Biochemist: The target is (S)-2-haloacid dehalogenase 4A from Pseudomonadota.

Target sequence: MAEPRLAPAGSVAGQRGGLARLKAGHIIATLSNGNTSLLLNMAKYAGLPWDAILGAEAAQAYKPMPQAYLRTAELLDLPPERICLVAAHNGDLAAARRCGFKTAFITRPREFGPNQQTDLLAEQDWDWVARDLVELAGILGC

Starting nanobody: EVQLVESGGGLVQAGGSLRLSCVASGITISSHQMAWYRQPPGNERDWVATIKGDRTAYADSVKGRFTVSRDNAKNTLYLQMNSLEPEDTATYYCWDYNKEIWGQGTLVTVSS

The two are predicted to dock like this:
Amino acid sequence: MAEPRLAPAGSVAGQRGGLARLKAGHIIATLSNGNTSLLLNMAKYAGLPWDAILGAEAAQAYKPMPQAYLRTAELLDLPPERICLVAAHNGDLAAARRCGFKTAFITRPREFGPNQQTDLLAEQDWDWVARDLVELAGILGC
Amino acid sequence: EVQLVESGGGLVQAGGSLRLSCVASGITISSHQMAWYRQPPGNERDWVATIKGDRTAYADSVKGRFTVSRDNAKNTLYLQMNSLEPEDTATYYCWDYNKEIWGQGTLVTVSS
């Protein structure tokens, strides 16, 4: 069974730093097909400052089903256009965009070679592209 | 073959200005998200500025002093650098997010 794609867009320290900066201006939450307990334990172990651990169990639907995104928007009490999916996979971004989410593509994982299996390039004109979360925070003014 | 070629670097005194160019060949960059990065001696590459369409964003350390722009007719990305400081000394690279390619870099040295 494939693990959830919470793999950092860089080192764990870089991921934590990027998330901390994004949190200053945004609500930050996971949206993963992985188990909630796994995501929570990983967040606690790595010191990741998520505001919420959301995903397939909370939405009762797996990505890329529309319910995974739309139910998450309902749980956050936000319209989809006020939510940005940050992901390293074009398929996730495409599905979220179809539901009205903004999109940010993270490219850094490909620089670490064999751990990246797909999604070497942006396949659509995503709202933003960044190499890692620290850069994304800068691009978003955080 | 797709290439990005930076130019315009050199030695400049603190307080001075330089304009860097990044000429793209083998691709059209008018619709691409592009960026400038810099690598100070002995350090990692740092993000400087990004442009996509008419939207721009800047690292805090350069905001108000640097301006990124694009000339689509010349397929060229620019970085106007004003009020240069010694800490701006670095090799400057352009980056194409859509193709994920770097230029070869142009060295900027700011002397005090």
């Amino acid at each position: 069974m494939a693990e959830p794609r919470l793999a950092p867009a860089g080192s764990v320290a870089g991921q934590r730093g990027g998330l901390a900066r994004l949190k200053a201006g945004h609500i930050i939450a996971t949206l993963s097909n992985g188990n909630t307990s796994l995501l929570l334990n990983m967040a606690k172990y790595a010191g990741l400052p998520w505001d919420a651990i959301l995903g397939a169990e909370a939405a009762q639907a797996y990505k890329p089903m529309p319910q995974a995104y739309l139910r998450t928007a309902e749980l956050l009490d936000l319209p989809p256009e006020r939510i940005c999916l940050v992901a390293a996979h074009n398929g996730d971004l495409a599905a979220a965009r179809r539901c009205g989410f903004k999109t940010a593509f993270i490219t850094r994982p490909r620089e670490f070679g064999p751990n990246q299996q797909t999604d070497l390039l942006a396949e659509q004109d995503w709202d933003w592209v960044a190499r890692d979360l620290v850069e994304l925070a800068g691009i978003l003014g955080c | 073959e797709v290439q990005l070629v930076e130019s315009g670097g050199g030695l400049v005194q603190a307080g001075g200005s330089l304009r860097l160019s990044c000429v793209a060949s083998g691709i059209t960059i008018s619709s691409h998200q592009m960026a400038w990065y810099r690598q100070p001696p002995g350090n990692e590459r740092d993000w400087v500025a990004t442009i996509k369409g008419d939207r721009t964003a800047y690292a805090d350390s350069v905001k108000g002093r640097f301006t990124v722009s694009r000339d689509n007719a010349k397929n060229t990305l620019y970085l106007q650098m004003n009020s240069l400081e010694p800490e701006d000394t670095a090799t400057y690279y352009c980056w194409d997010y859509n193709k994920e390619i770097w230029g070869q870099g142009t060295l900027v040295t700011v002397s005090s």

Structural biologist: All structures and effects on binding here are computed predictions, not measurements.

Biochemist: Numbering each chain sequentially, what does the first trial, nanobody threonine 50 to methionine, do?

Structural biologist: It is expected to help. The starting design has no reliable pose, whereas Met50, in CDR2, lies against Ile139 on a target helix. A longer, nonpolar side chain probably suits that hydrophobic surface better than threonine. This becomes the baseline.

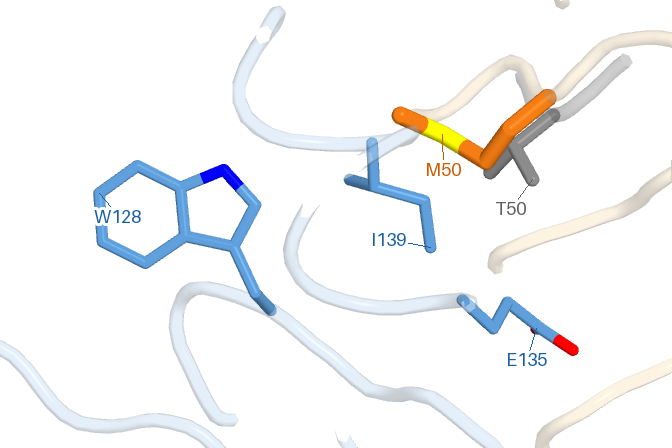
Threonine 50 to methionine near target Trp128 and Ile139, with the old side chain gray, the new one orange and target residues blue. The close-ups each come from a single predicted structure, whose polar contacts are dashed; the text counts only contacts that most of the models share.

Biochemist: What about methionine 50 to asparagine with tyrosine 97 to tryptophan?

Structural biologist: That should hurt badly, and no convincing pose remains. In the baseline, Tyr97 in CDR3 rests on the target's Val129, Ala130 and Glu135 and hydrogen-bonds to that glutamate. Tryptophan is bulkier and lacks the hydroxyl, while asparagine is a poor partner for target Ile139. Either could be responsible.

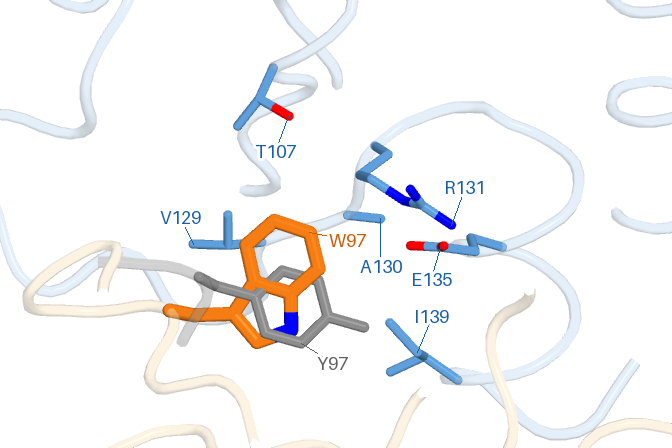
Tyrosine 97 to tryptophan, with target Val129, Ala130 and Glu135.

Biochemist: And asparagine 98 to glutamine with glutamate 100 to alanine, both in CDR3?

Structural biologist: The pair is expected to help. Asn98 only brushes Leu121 in a target loop, and Gln98 brushes Asp125 as well. Glu100 sits against Leu121, which Ala100 hardly reaches. These light contacts don't explain the gain, though shedding a negative charge near an acidic loop might contribute. Both mutations join the baseline.

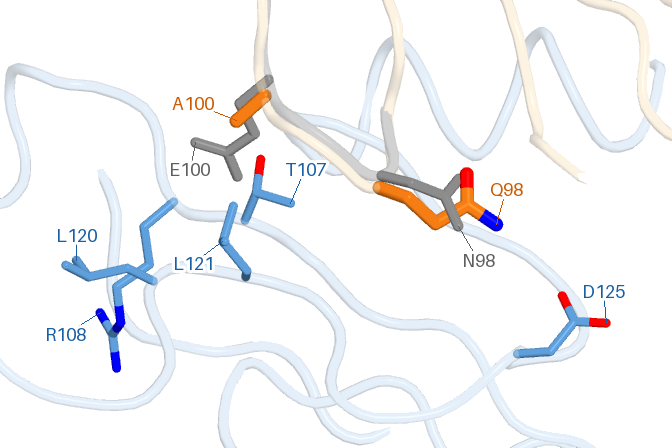
Asparagine 98 to glutamine and glutamate 100 to alanine, near target Leu121 and Asp125.

Biochemist: How does glutamine 33 to asparagine fare alongside tyrosine 97 to arginine?

Structural biologist: I expect it to hurt greatly, with the binding pose now uncertain. Gln33, in CDR1, leans on Val129 in a target strand and hydrogen-bonds to its backbone. Asparagine may be too short for that, and arginine removes the ring that shares the same valine. The effects can't be separated.

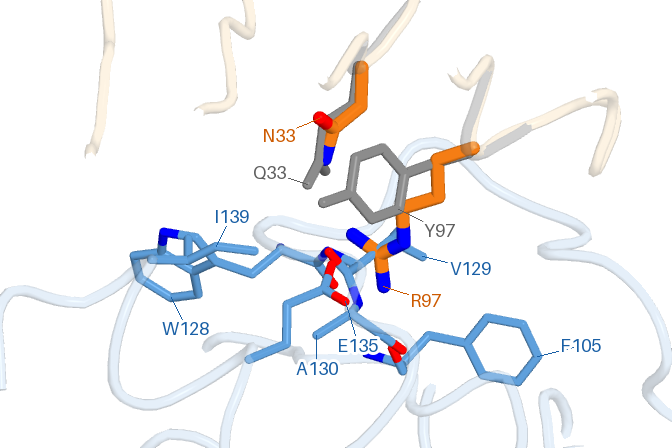
Glutamine 33 to asparagine and tyrosine 97 to arginine, overlaid on the baseline pose near target Val129 and Glu135.

Biochemist: In CDR2, what happens with arginine 55 to glutamine and alanine 57 to leucine?

Structural biologist: They are predicted to hurt severely, leaving no dependable pose. Baseline Arg55 lies along target Trp128 and hydrogen-bonds to the backbone of Asp127, while Ala57 meets Ile139. Glutamine may lack the reach, or leucine may crowd a space that fits a methyl group.

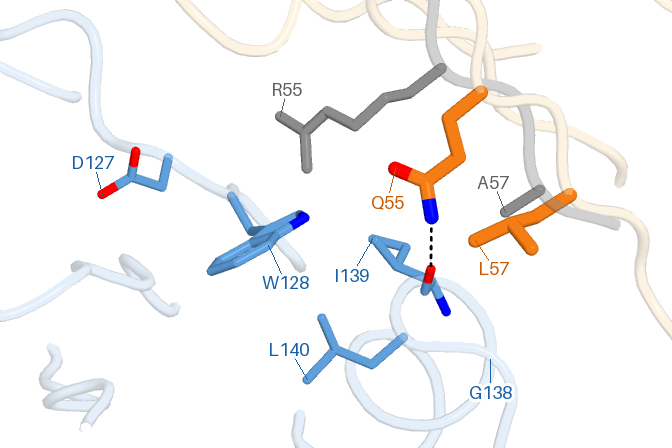
Arginine 55 to glutamine and alanine 57 to leucine, with target Asp127, Trp128 and Ile139.

Biochemist: Take lysine 52 to aspartate with tyrosine 97 to arginine.

Structural biologist: Again the combination is expected to hurt a lot, and its placement is unreliable. Lys52, in CDR2, forms a salt bridge with target Asp125 and hydrogen-bonds to the backbone of Trp126 and Asp127. Aspartate would probably be repelled there, but the loss of Tyr97 clouds the blame.

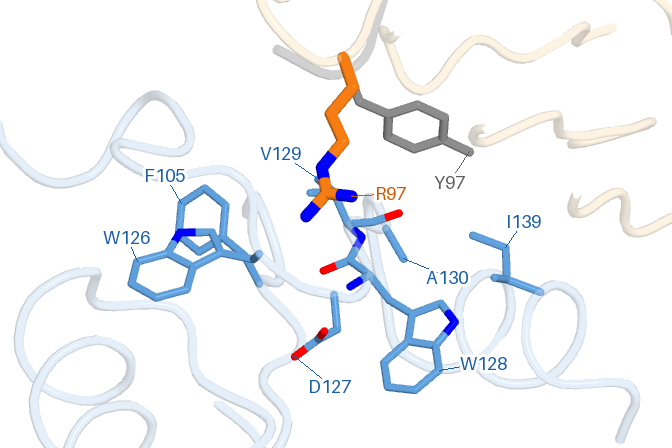
Tyrosine 97 to arginine, overlaid on the baseline pose near target Val129 and Ala130.

Biochemist: What comes of arginine 55 to tyrosine with tyrosine 58 to phenylalanine?

Structural biologist: These CDR2 mutations are expected to help greatly. Tyr55 gives up arginine's bond to target Asp127, but keeps Trp128, reaches Ile139 and hydrogen-bonds to that isoleucine's backbone. Phe58 grazes target Gly138, where Tyr58 has no steady contact. Nanobody Met50 now also meets Trp128, while Trp95 loses target Arg131. Fuller packing around Trp128 and Ile139 is a plausible reason, though neither mutation can take sole credit. Both enter the baseline.

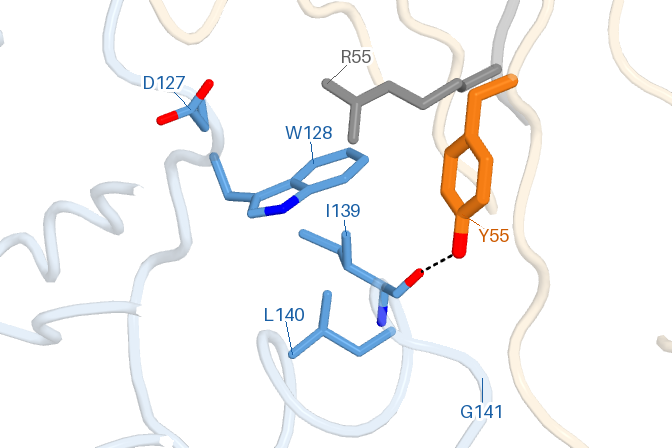
Arginine 55 to tyrosine, with target Asp127, Trp128 and Ile139.

Biochemist: And tyrosine 55 to phenylalanine with tyrosine 97 to leucine?

Structural biologist: Expect that to hurt heavily, with no trustworthy pose. Both replacements stay hydrophobic, but neither side chain can supply the baseline's hydrogen bonds, from Tyr55 to the target's Ile139 backbone and from Tyr97 to its Glu135.

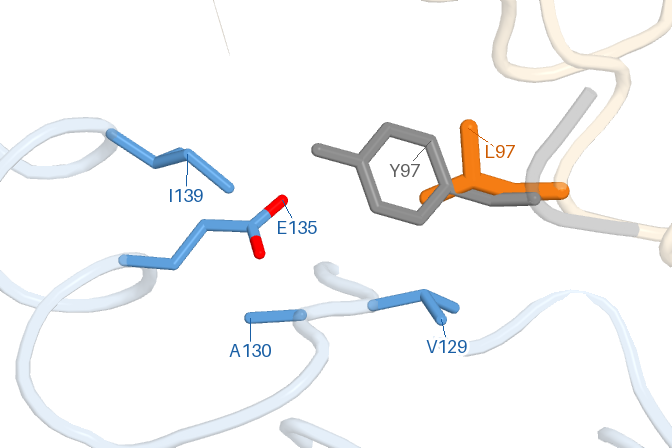
Tyrosine 97 to leucine, with target Val129 and Glu135.

Biochemist: What does tyrosine 97 to arginine do alone?

Structural biologist: Even alone it should hurt badly, and the pose becomes doubtful. Arginine could in principle pair with target Glu135, but charge apparently can't replace a ring that rests on Val129 while its hydroxyl bonds to the glutamate. This mutation may suffice to explain the earlier pairs containing it.

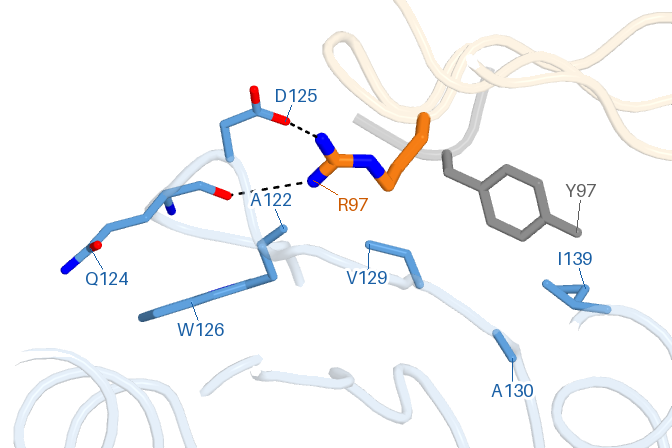
Tyrosine 97 to arginine, with target Val129, Ala130 and Ile139.

Biochemist: How about lysine 52 to arginine with tyrosine 97 to lysine?

Structural biologist: They are expected to hurt sharply, and the nanobody has no clear placement. Arg52 keeps its charge but might fit the target's Asp125 loop differently. Lys97 again swaps the ring for a flexible cation, so we can't tell whether position 52 tolerates arginine.

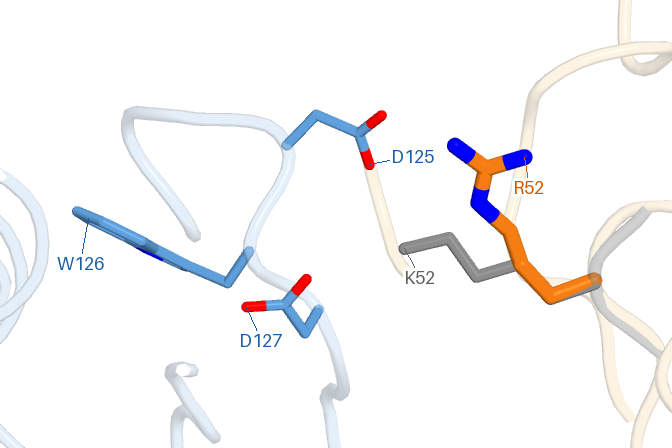
Lysine 52 to arginine, overlaid on the baseline pose beside target Asp125, Trp126 and Asp127.

Biochemist: Next is glutamine 33 to methionine with phenylalanine 58 to leucine.

Structural biologist: That is predicted to hurt a great deal, with no credible pose. Methionine has roughly glutamine's length but lacks the amide that bonds to the target's Val129 backbone. Phe58 only skims target Gly138, so I suspect position 33, though this pair can't establish it.

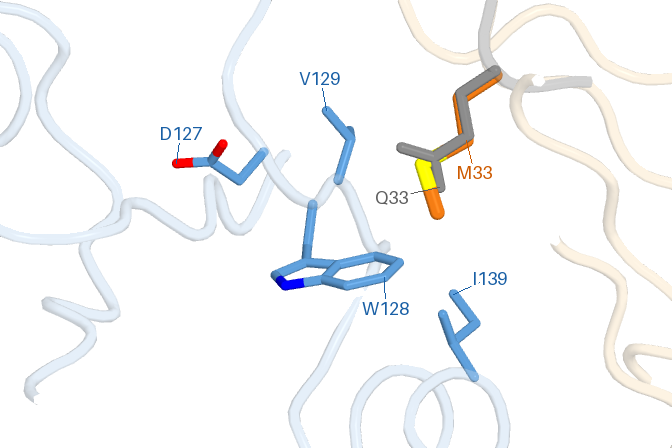
Glutamine 33 to methionine, near target Trp128 and Val129.

Biochemist: And tyrosine 55 to phenylalanine by itself?

Structural biologist: It is expected to hurt, although the pose survives. Phe55 still lies on target Trp128 but loses both the packing and the backbone hydrogen bond at Ile139. Nanobody Trp95 regains target Arg131 without making up the difference. The hydroxyl therefore seems to matter, and Leu97 probably contributed to the larger loss in the earlier pair.

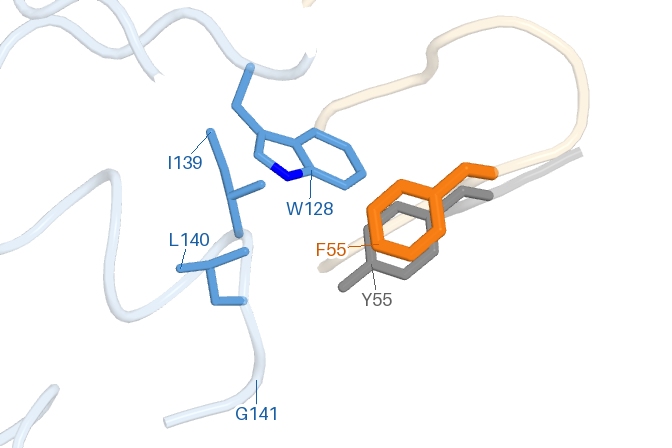
Tyrosine 55 to phenylalanine, with target Trp128 and Ile139.

Biochemist: What about glutamine 33 to lysine?

Structural biologist: Lysine should hurt severely, leaving the pose unresolved. It can donate hydrogen bonds, but unlike glutamine it can't accept them, and it brings a charge beside target Val129. That strand seems to prefer a neutral amide.

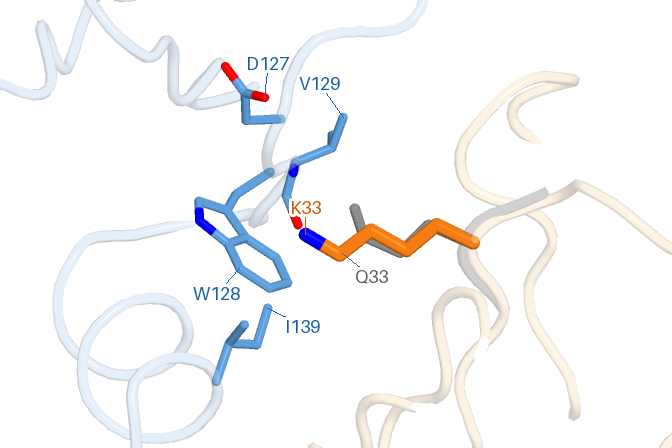
Glutamine 33 to lysine, overlaid on the baseline pose near target Trp128 and Val129.

Biochemist: How do tyrosine 55 to asparagine and alanine 57 to proline fare?

Structural biologist: They are expected to hurt greatly, though a pose remains. Asn55 scarcely reaches target Trp128 and loses Ile139 entirely, while Pro57 keeps alanine's contact with Ile139. Nanobody Met50 also loses Trp128, and Trp95 picks up target Arg131. Losing the ring probably loosens the hydrophobic cluster, but proline could also strain the backbone.

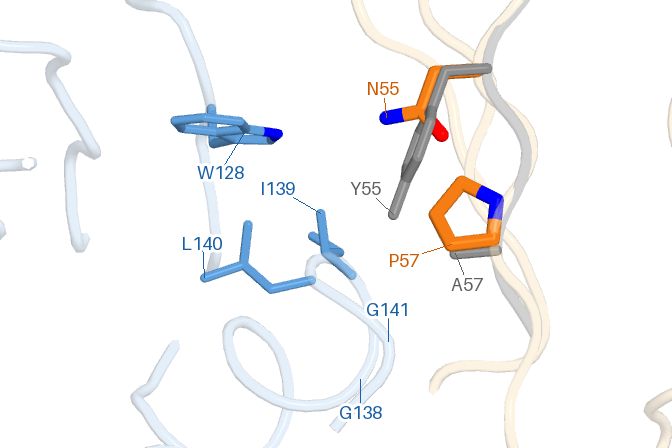
Tyrosine 55 to asparagine and alanine 57 to proline, with target Trp128 and Ile139.

Biochemist: And glutamine 33 to tyrosine?

Structural biologist: This is expected to hurt badly too, with no reliable pose. A bulky ring probably can't reproduce glutamine's close fit and backbone bond at target Val129. The baseline stands.

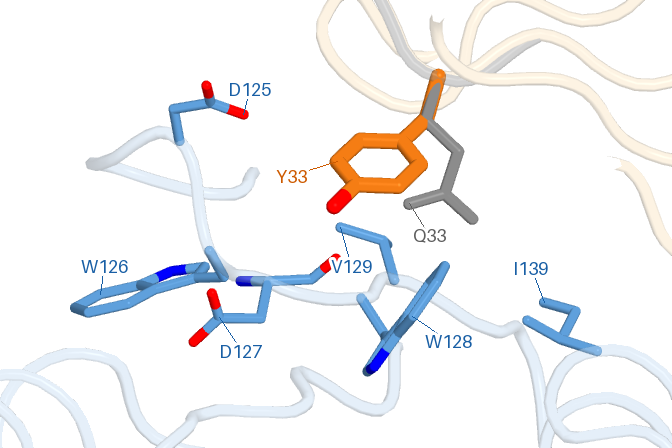
Glutamine 33 to tyrosine, overlaid on the baseline pose near target Trp128 and Val129.

Biochemist: Which design is best overall?

Structural biologist: The one carrying Met50, Tyr55, Phe58, Gln98 and Ala100. It is predicted to bind far better than the start, and its modelled interface is confident.

Final sequence: EVQLVESGGGLVQAGGSLRLSCVASGITISSHQMAWYRQPPGNERDWVAMIKGDYTAFADSVKGRFTVSRDNAKNTLYLQMNSLEPEDTATYYCWDYQKAIWGQGTLVTVSS

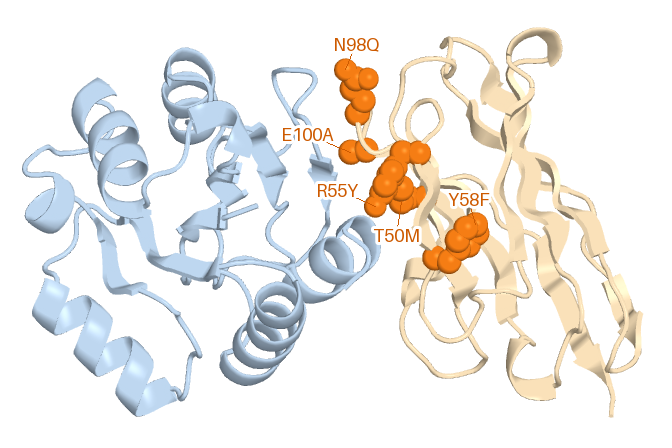
The whole final complex, with the target pale blue, the nanobody pale orange and side chains that differ from the start as orange spheres.

Biochemist: What does this target want from a binder?

Structural biologist: The predictions favor covering its Trp128 and Ile139 with methionine at nanobody position 50 and tyrosine at 55, with Ala57 alongside. They favor glutamine at 33 for the target's Val129 backbone, and tyrosine at 97 to span Val129 and Glu135. Lys52 complements the target's acidic Asp125 loop, although it and Ala57 are never varied alone. The framework contributes too, untested by mutation: Tyr37 meets target Arg131 and bonds to Glu135, and Trp47 lies on the helix bearing Gly138 and Ile139.

The predictions argue against lysine or tyrosine at 33, arginine at 97, and removing the hydroxyl at 55. Every replacement at 33 or 97, alone or paired, leaves the pose uncertain. Overall, they favor side chains that both pack closely and place a hydrogen bond.